# Reshaping a minibinder for an RNA 2',3'-cyclic phosphodiesterase

The target is RNA 2',3'-cyclic phosphodiesterase from Effusibacillus.

Target sequence: MRRFFVGVKIPDAMGEALLQLEAVLQSHVQAKRWYGVDQFHITTNFLGELTDSDLQNTIRLLDQTASDHESFHLSLSGVGAFPRARVVWCGVGGETDRLVRLYDRLREAFRPLAADRFAKPVFTPHISLARTGDLSSFRPETVDVEQLLMQCEWTVDQVCLFESLLHPDGARYPVIHSVNLKQRTG

Starting binder: MDIYDLYEQSRILEEVEDGDFQKYIARSPDGDYYLFIFNEDDNAKPRRIPDEDLEAFLELFRRLQ

Co-folded model of the target and the binder:
């Protein structure tokens, strides 16, 4: 069964910074596995399992919606965790209001395909770094990463449709389709 | 009661990682049993477990660990 999601790909330079952040975190958490450069991403919209016809419709809707969305700037910002999901992550700063707007526009566009199943009650942009065990003693606010993440900024100029491929040593996320965002004229 | 509050107030009996999901079998303060399913974005998908099904779910989780 093929599973899909929409999101933002992480540039190589940011991926290198994330690996350095993971190295810092190894003294703070016990991870089952750490994400690598080929796995880093920001998820905007889960789509789940799609039929072939729904996949074609997804690509059409993504083209229509994302190509009308202006490019925007993001940065890497801090460390967080989802203890219930057993995930430690890097936060996202910059023009996050524009990222949230992209999520909302795509959610509305995908409504006929995904219904309410994947609507997020709270959208917290993040980049997963590790799948872990118990996180009850982890205090992400104590991890000093300001200098490491200084000037970790980039322009988001495309949105990707990813497939999620399960593998024993970690998932793989090949890009199935990408859409260029609209260039800003200012 | 919102499902995240329900999770926080419940006692975890078993947990397992299943693909991109983290799953829990838990007992609520009212004595009901729930399957909580969290994806990697911390979004929940809870389901009540009937009392007669509990032991089968617990056995399944333990075998998957």
């Amino acid at each position: 069964m093929r599973r899909f999601f929409v999101g933002v790909k992480i540039p190589d330079a940011m991926g290198e910074a994330l690996l350095q952040l993971e190295a810092v975190l190894q003294s703070h958490v016990q991870a089952k596995r750490w994400y690598g450069v080929d796995q880093f991403h920001i998820t905007t919209n889960f789509l789940g399992e799609l039929t072939d016809s729904d996949l074609q419709n997804t690509i059409r809707l993504l083209d229509q919606t994302a190509s009308d969305h202006e490019s925007f700037h993001l940065s890497l910002s801090g460390v967080g965790a989802f203890p219930r999901a057993r995930v430690v992550w890097c936060g996202v700063g910059g023009e996050t209001d524009r990222l949230v707007r992209l999520y909302d526009r795509l959610r509305e566009a995908f409504r006929p395909l995904a219904a309410d199943r994947f609507a997020k009650p709270v959208f917290t942009p993040h980049i997963s770094l590790a799948r872990t065990g118990d996180l009850s003693s982890f205090r992400p606010e104590t991890v000093d990463v300001e200098q490491l993440l200084m000037q970790c900024e980039w322009t988001v100029d495309q949105v990707c449709l990813f497939e999620s491929l399960l593998h024993p040593d970690g998932a793989r996320y090949p890009v199935i389709h990408s859409v260029n965002l609209k260039q800003r004229t200012g | 009661m919102d499902i995240y509050d329900l999770y926080e107030q419940s006692r975890i009996l078993e947990e397992v990682e299943d693909g991109d999901f983290q799953k829990y079998i838990a007992r609520s303060p009212d004595g009901d049993y729930y399957l909580f399913i969290f994806n990697e974005d911390d979004n929940a998908k809870p389901r009540r477990i009937p009392d007669e099904d509990l032991e089968a779910f617990l056995e399944l989780f333990r075998r998957l660990q």

All structures and binding changes here are a model's predictions, not measurements.

## 1. E40K

Problem: Binder loop residue E40 forms a salt bridge with target R131, hydrogen-bonds to Y35 and rests against F46. What does reversing its charge with E40K do?

Solution: The calculation strongly disfavors it, and cannot place the binder reliably. Lysine probably turns attraction to R131 into repulsion.

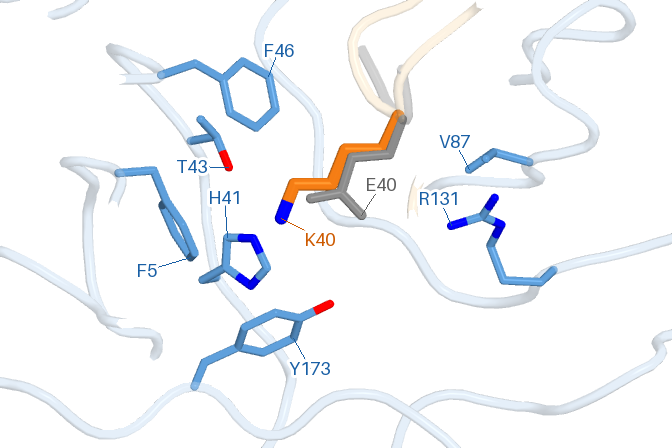
E40K laid onto the earlier pose near target H41, F46 and R131, with the old side chain gray, the new one orange and target residues blue. The close-ups each come from a single predicted structure, whose polar contacts are dashed; the description keeps to bonds found in a majority of the models.

## 2. E15P

Problem: E15, in the binder's first strand, pairs with target R86. How does E15P fare?

Solution: It ranks lower, with an uncertain binding position. Proline removes the charge and a backbone NH, so a lost salt bridge or a distorted strand could be responsible.

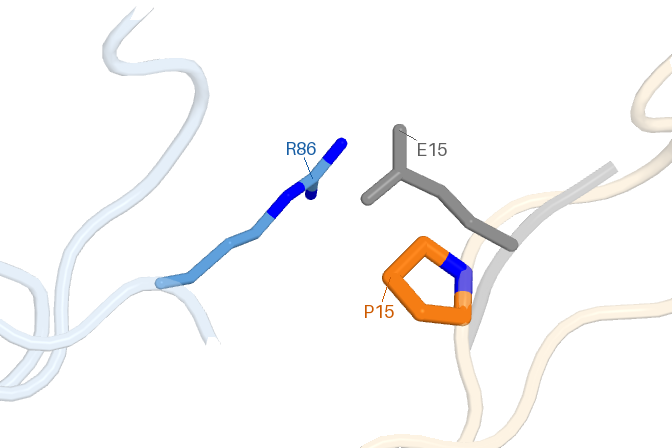
E15P beside target R86.

## 3. Y4F/F21E

Problem: Binder Y4, in the helix, leans on target R84, while F21, in the second strand, only grazes target R3 and R131. What follows from Y4F/F21E?

Solution: The pair is predicted to be harmless but no improvement, so the starting design remains the current lead. F4 keeps the R84 contact, E21 stays peripheral, and binder D20 gains a salt bridge with target R3. Neither the tyrosine hydroxyl nor the ring at 21 seems essential at this stage.

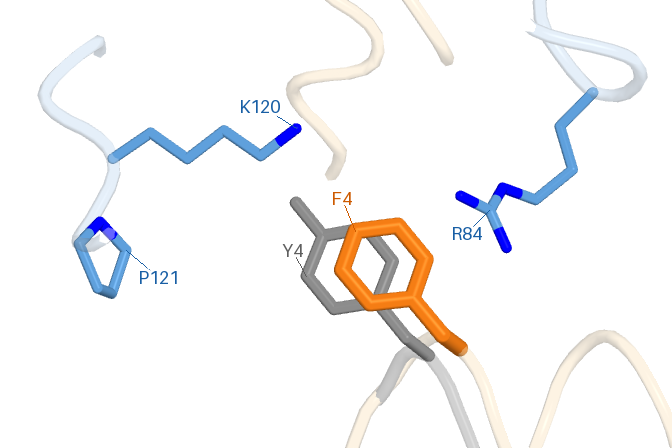
Y4F with target R84, K120 and P121.

## 4. F38M

Problem: F38, in the binder's third strand, lies against target R84 and A85. What happens with F38M?

Solution: This variant is disfavored, and its placement is unreliable. Methionine is hydrophobic too, but likely makes a poor substitute for a flat, rigid ring.

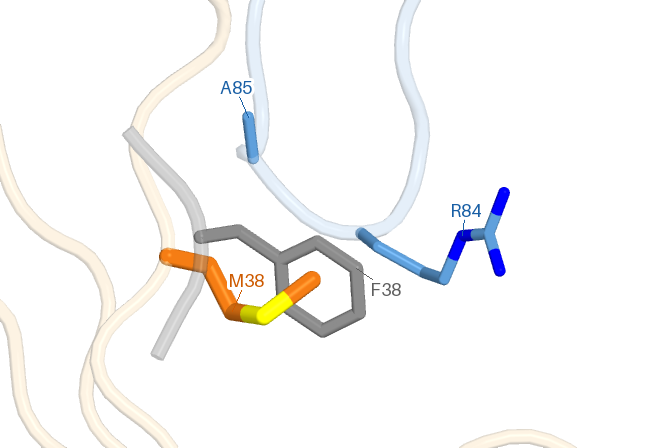
F38M beside target R84 and A85.

## 5. N43E

Problem: N43, in the binder's fourth strand, touches target P121. What does adding a charge through N43E do?

Solution: The modelled interface improves greatly, and this becomes the current lead. E43 lies against target F118 and forms a salt bridge with K120, probably helped by its extra reach. Binder Y4 gains contacts with target P121 and the A119 backbone, and binder F21 settles against target R3. Binder D41 gives up its own K120 bridge, and binder N39 draws away from target F46.

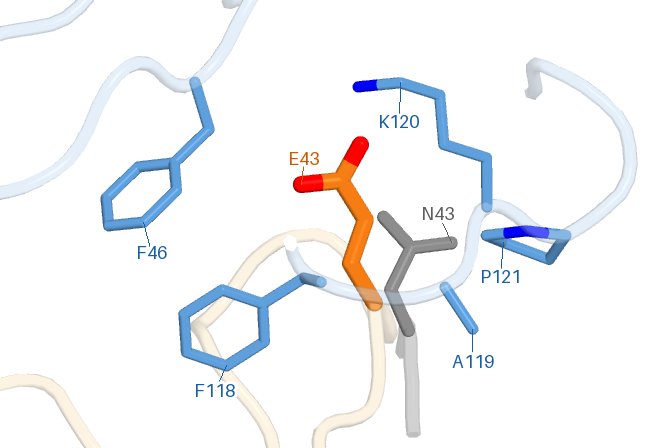
N43E with target F118, K120 and P121.

## 6. N39L/E43W

Problem: Binder N39, in the third strand, only brushes target F46, A85 and F118, while E43 contacts F118 and K120. How does the more hydrophobic N39L/E43W compare?

Solution: It ranks below the current lead. L39 meets target F46 and F118, and W43 touches P121 and makes a backbone hydrogen bond with A119. However, the K120 bridge disappears, binder Y4 loses its bond to target A119, and binder E40 changes partners. The lost charge may outweigh the added packing, though the two swaps cannot be separated.

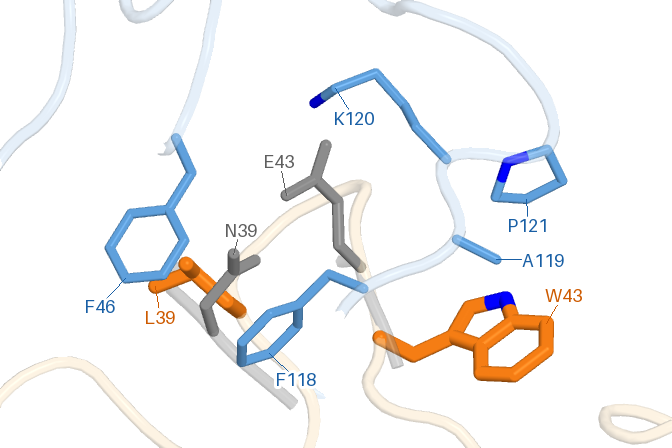
N39L/E43W with target F46, F118, K120 and P121.

## 7. A44P

Problem: A44, in the binder's fourth strand, shares a backbone hydrogen bond with target A119. What is the effect of A44P?

Solution: It is predicted to be very harmful, and no dependable arrangement emerges. Proline cannot donate a backbone hydrogen bond and restricts the strand's shape, which probably breaks this pairing.

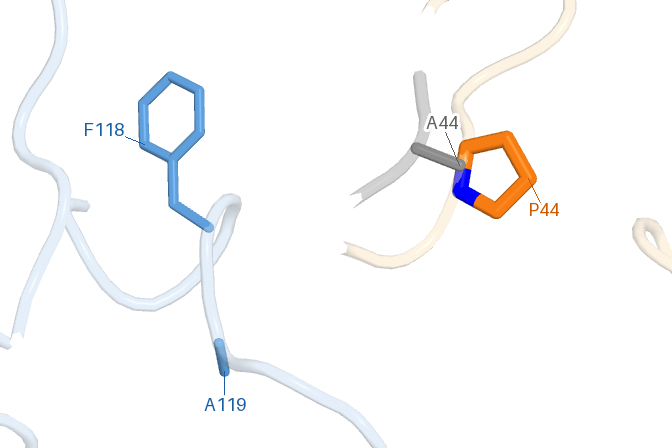
A44P beside target F118 and A119.

## 8. D41I

Problem: Binder loop residue D41 touches target T43 and H126, and hydrogen-bonds to the latter. Where does D41I rank?

Solution: Far lower. I41 keeps only T43, and binder Y4, I37 and E43 lose their respective contacts with target P121, F118 and K120. A branched, nonpolar side chain may fit this polar spot badly and displace its neighbors.

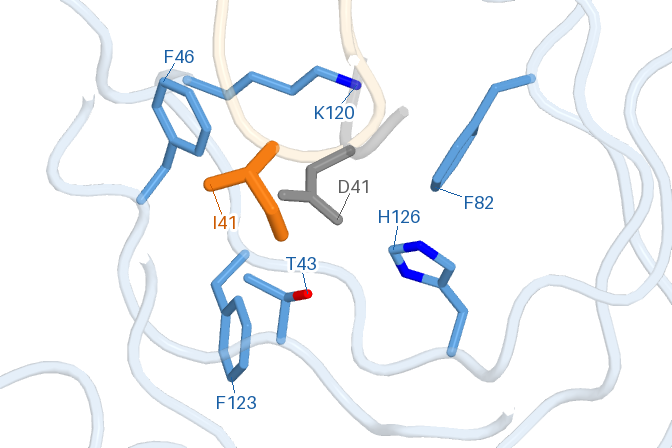
D41I near target T43, K120 and H126.

## 9. F38S

Problem: With binder F38 still covering target R84 and A85, what does shrinking it through F38S do?

Solution: The calculation heavily disfavors the swap and leaves the docking uncertain. Serine offers almost no packing surface. Together with the milder setback for methionine, this suggests a need for hydrophobic bulk, preferably aromatic.

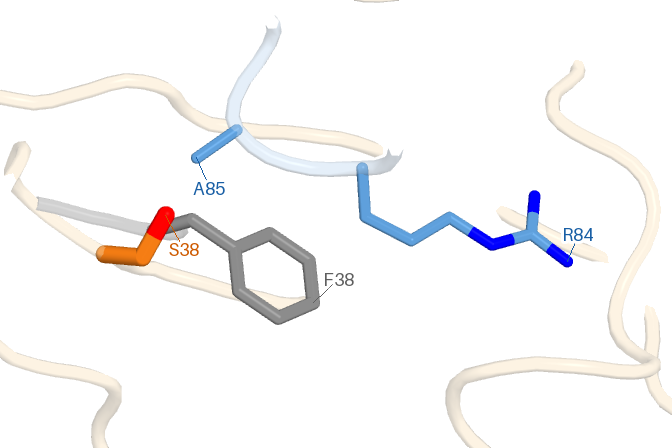
F38S beside target R84 and A85.

## 10. D18Y/K45Y

Problem: Binder D18, in the first strand, has no lasting target contact. K45, in the fourth, touches target F118 and forms a salt bridge with D116. How does D18Y/K45Y fare?

Solution: It is favored, and both swaps join the current lead. Y18 still has no consistent partner, while Y45 trades the salt bridge for packing against target R117 and F118. Binder G19 and E40 gain hydrogen bonds to target R3 and S128 respectively, and binder D20 loses one to target S164. The ring at 45 plausibly suits its arginine and aromatic neighbors, but neither swap is tested alone.

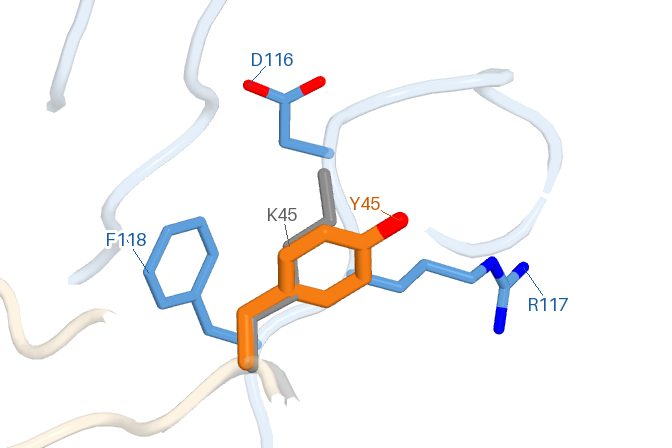
K45Y with target D116, R117 and F118.

## 11. D42N

Problem: D42, in the binder's fourth strand, rests on target F82 and pairs with R84. What does neutralizing it with D42N do?

Solution: The modelled interface deteriorates. N42 keeps F82 but loses the salt bridge, and a new hydrogen bond from binder D41 to target T43 does not compensate. Since the shape hardly changes, charge is the likely cause.

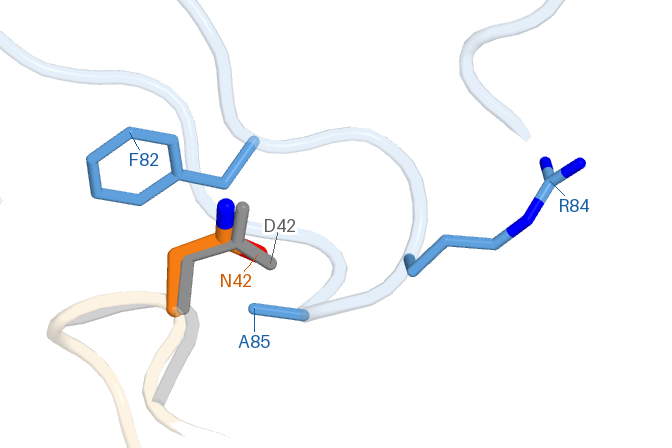
D42N with target F82, R84 and A85.

## 12. Y7E

Problem: Y7, in the binder's helix, lies against target R84. What comes of offering that arginine an acid through Y7E?

Solution: The variant ranks much lower, without a trustworthy binding position. Target R84 already pairs with binder E8 and D42, so it probably gains more from a ring than from another charge.

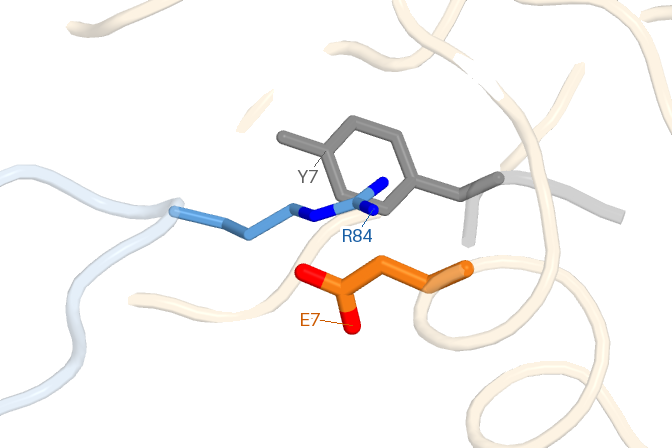
Y7E beside target R84.

## 13. D42L

Problem: Binder D42 contacts both target F82 and R84. How does the nonpolar swap D42L compare?

Solution: It is predicted to be very harmful. L42 touches target F118 instead of either former partner. Binder E40 gains packing against target F82 and H126, but binder Y4 loses target A119 and P121, and binder G19 loses target R3. Leucine apparently forfeits both the charge and the fit that asparagine partly preserves.

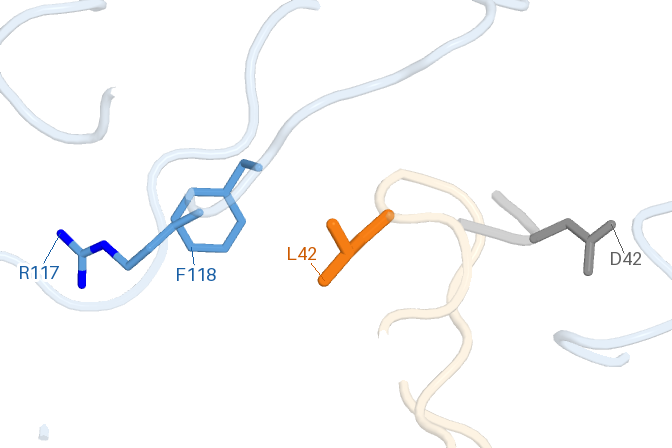
D42L with target R117 and F118, the old binder laid onto the new pose.

## 14. D41S

Problem: Binder D41 still touches target T43 and hydrogen-bonds to H126. What does the smaller swap D41S bring?

Solution: It ranks higher and becomes the current lead. S41 only skims target T43, F82, P121 and H126, so new contacts do not explain the gain. Given the isoleucine result, a small polar residue may simply sit more easily in this loop.

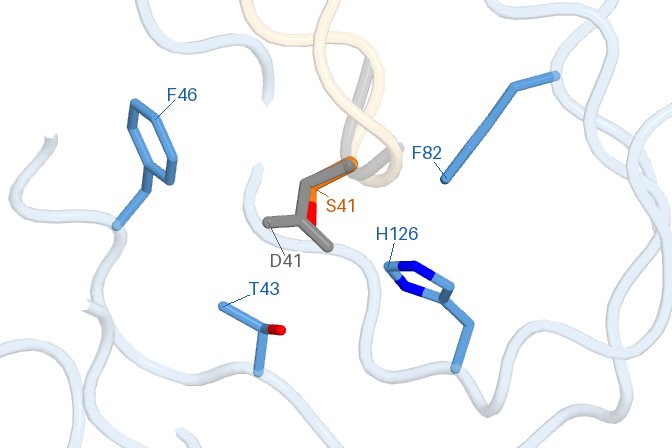
D41S near target T43, F82 and H126.

## 15. F21H

Problem: Binder F21 now nestles against target R3, F46 and F118. What happens with F21H?

Solution: The modelled interface deteriorates sharply. The binder shifts, H21 hydrogen-bonds to target R3 and touches L166, and binder Y45 loses target R117. A polar ring probably suits the two target phenylalanines poorly. The earlier tolerance of F21E, alongside Y4F, comes from a design where this position was hardly engaged.

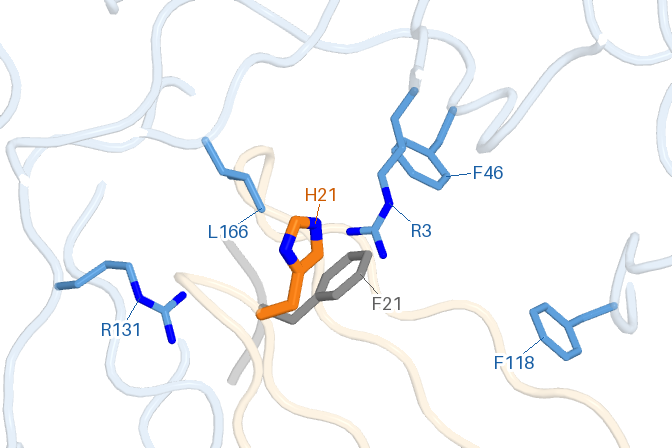
F21H with target R3, F46, F118 and L166.

## 16. D42E/A44H

Problem: Binder D42 contacts target F82 and R84, and binder A44 bonds to the target A119 backbone. What does enlarging both with D42E/A44H do?

Solution: The pair is strongly disfavored. The binder moves, E42 pairs with target R3 instead of R84, and both new residues touch target F118. The A44 backbone bond vanishes, as do contacts made by binder Y4, G19 and F21. Extra bulk may push the strand out of place, though either swap could be responsible.

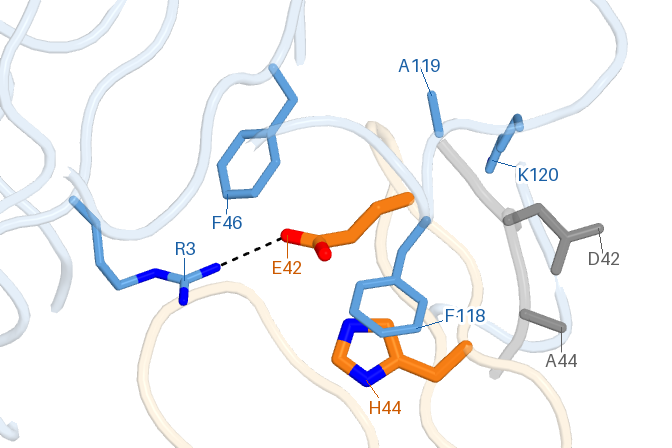
D42E/A44H with target R3, F118 and A119, the old binder laid onto the new pose.

## What this target wants

The best design carries D18Y/D41S/N43E/K45Y. It ranks far above the start, with a confidently predicted interface.

Final binder: MDIYDLYEQSRILEEVEYGDFQKYIARSPDGDYYLFIFNESDEAYPRRIPDEDLEAFLELFRRLQ

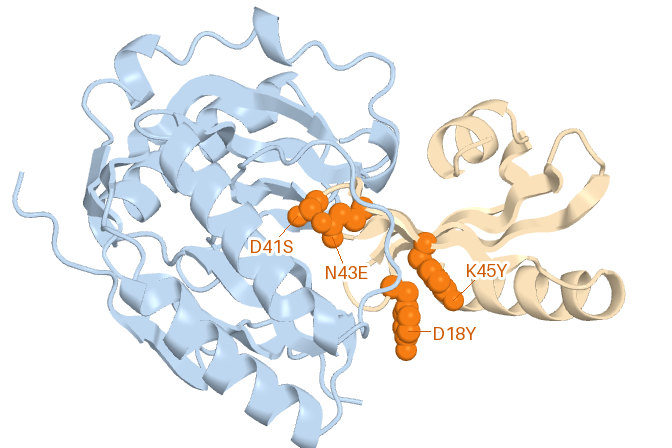
The final complex, with the target pale blue, the binder pale orange and the changed side chains as orange spheres.

The predictions favor well-placed acids against this basic surface: binder E15 for target R86, D42 for R84 and E43 for K120. Binder E40 ends up hydrogen-bonding to target Y35, H41, H126 and S128, while binder D20 pairs with target R131.

They also favor rings: binder Y7 and F38 against target R84, F21 against R3, F46 and F118, and possibly Y45 against R117 and F118. Binder position 41 does best small and polar, and position 44 should keep its backbone bond to target A119.

The calculation argues against proline at binder positions 15 and 44, lysine at 40, branched bulk at 41, neutral residues at 42, and polar replacements for rings already engaged with the target.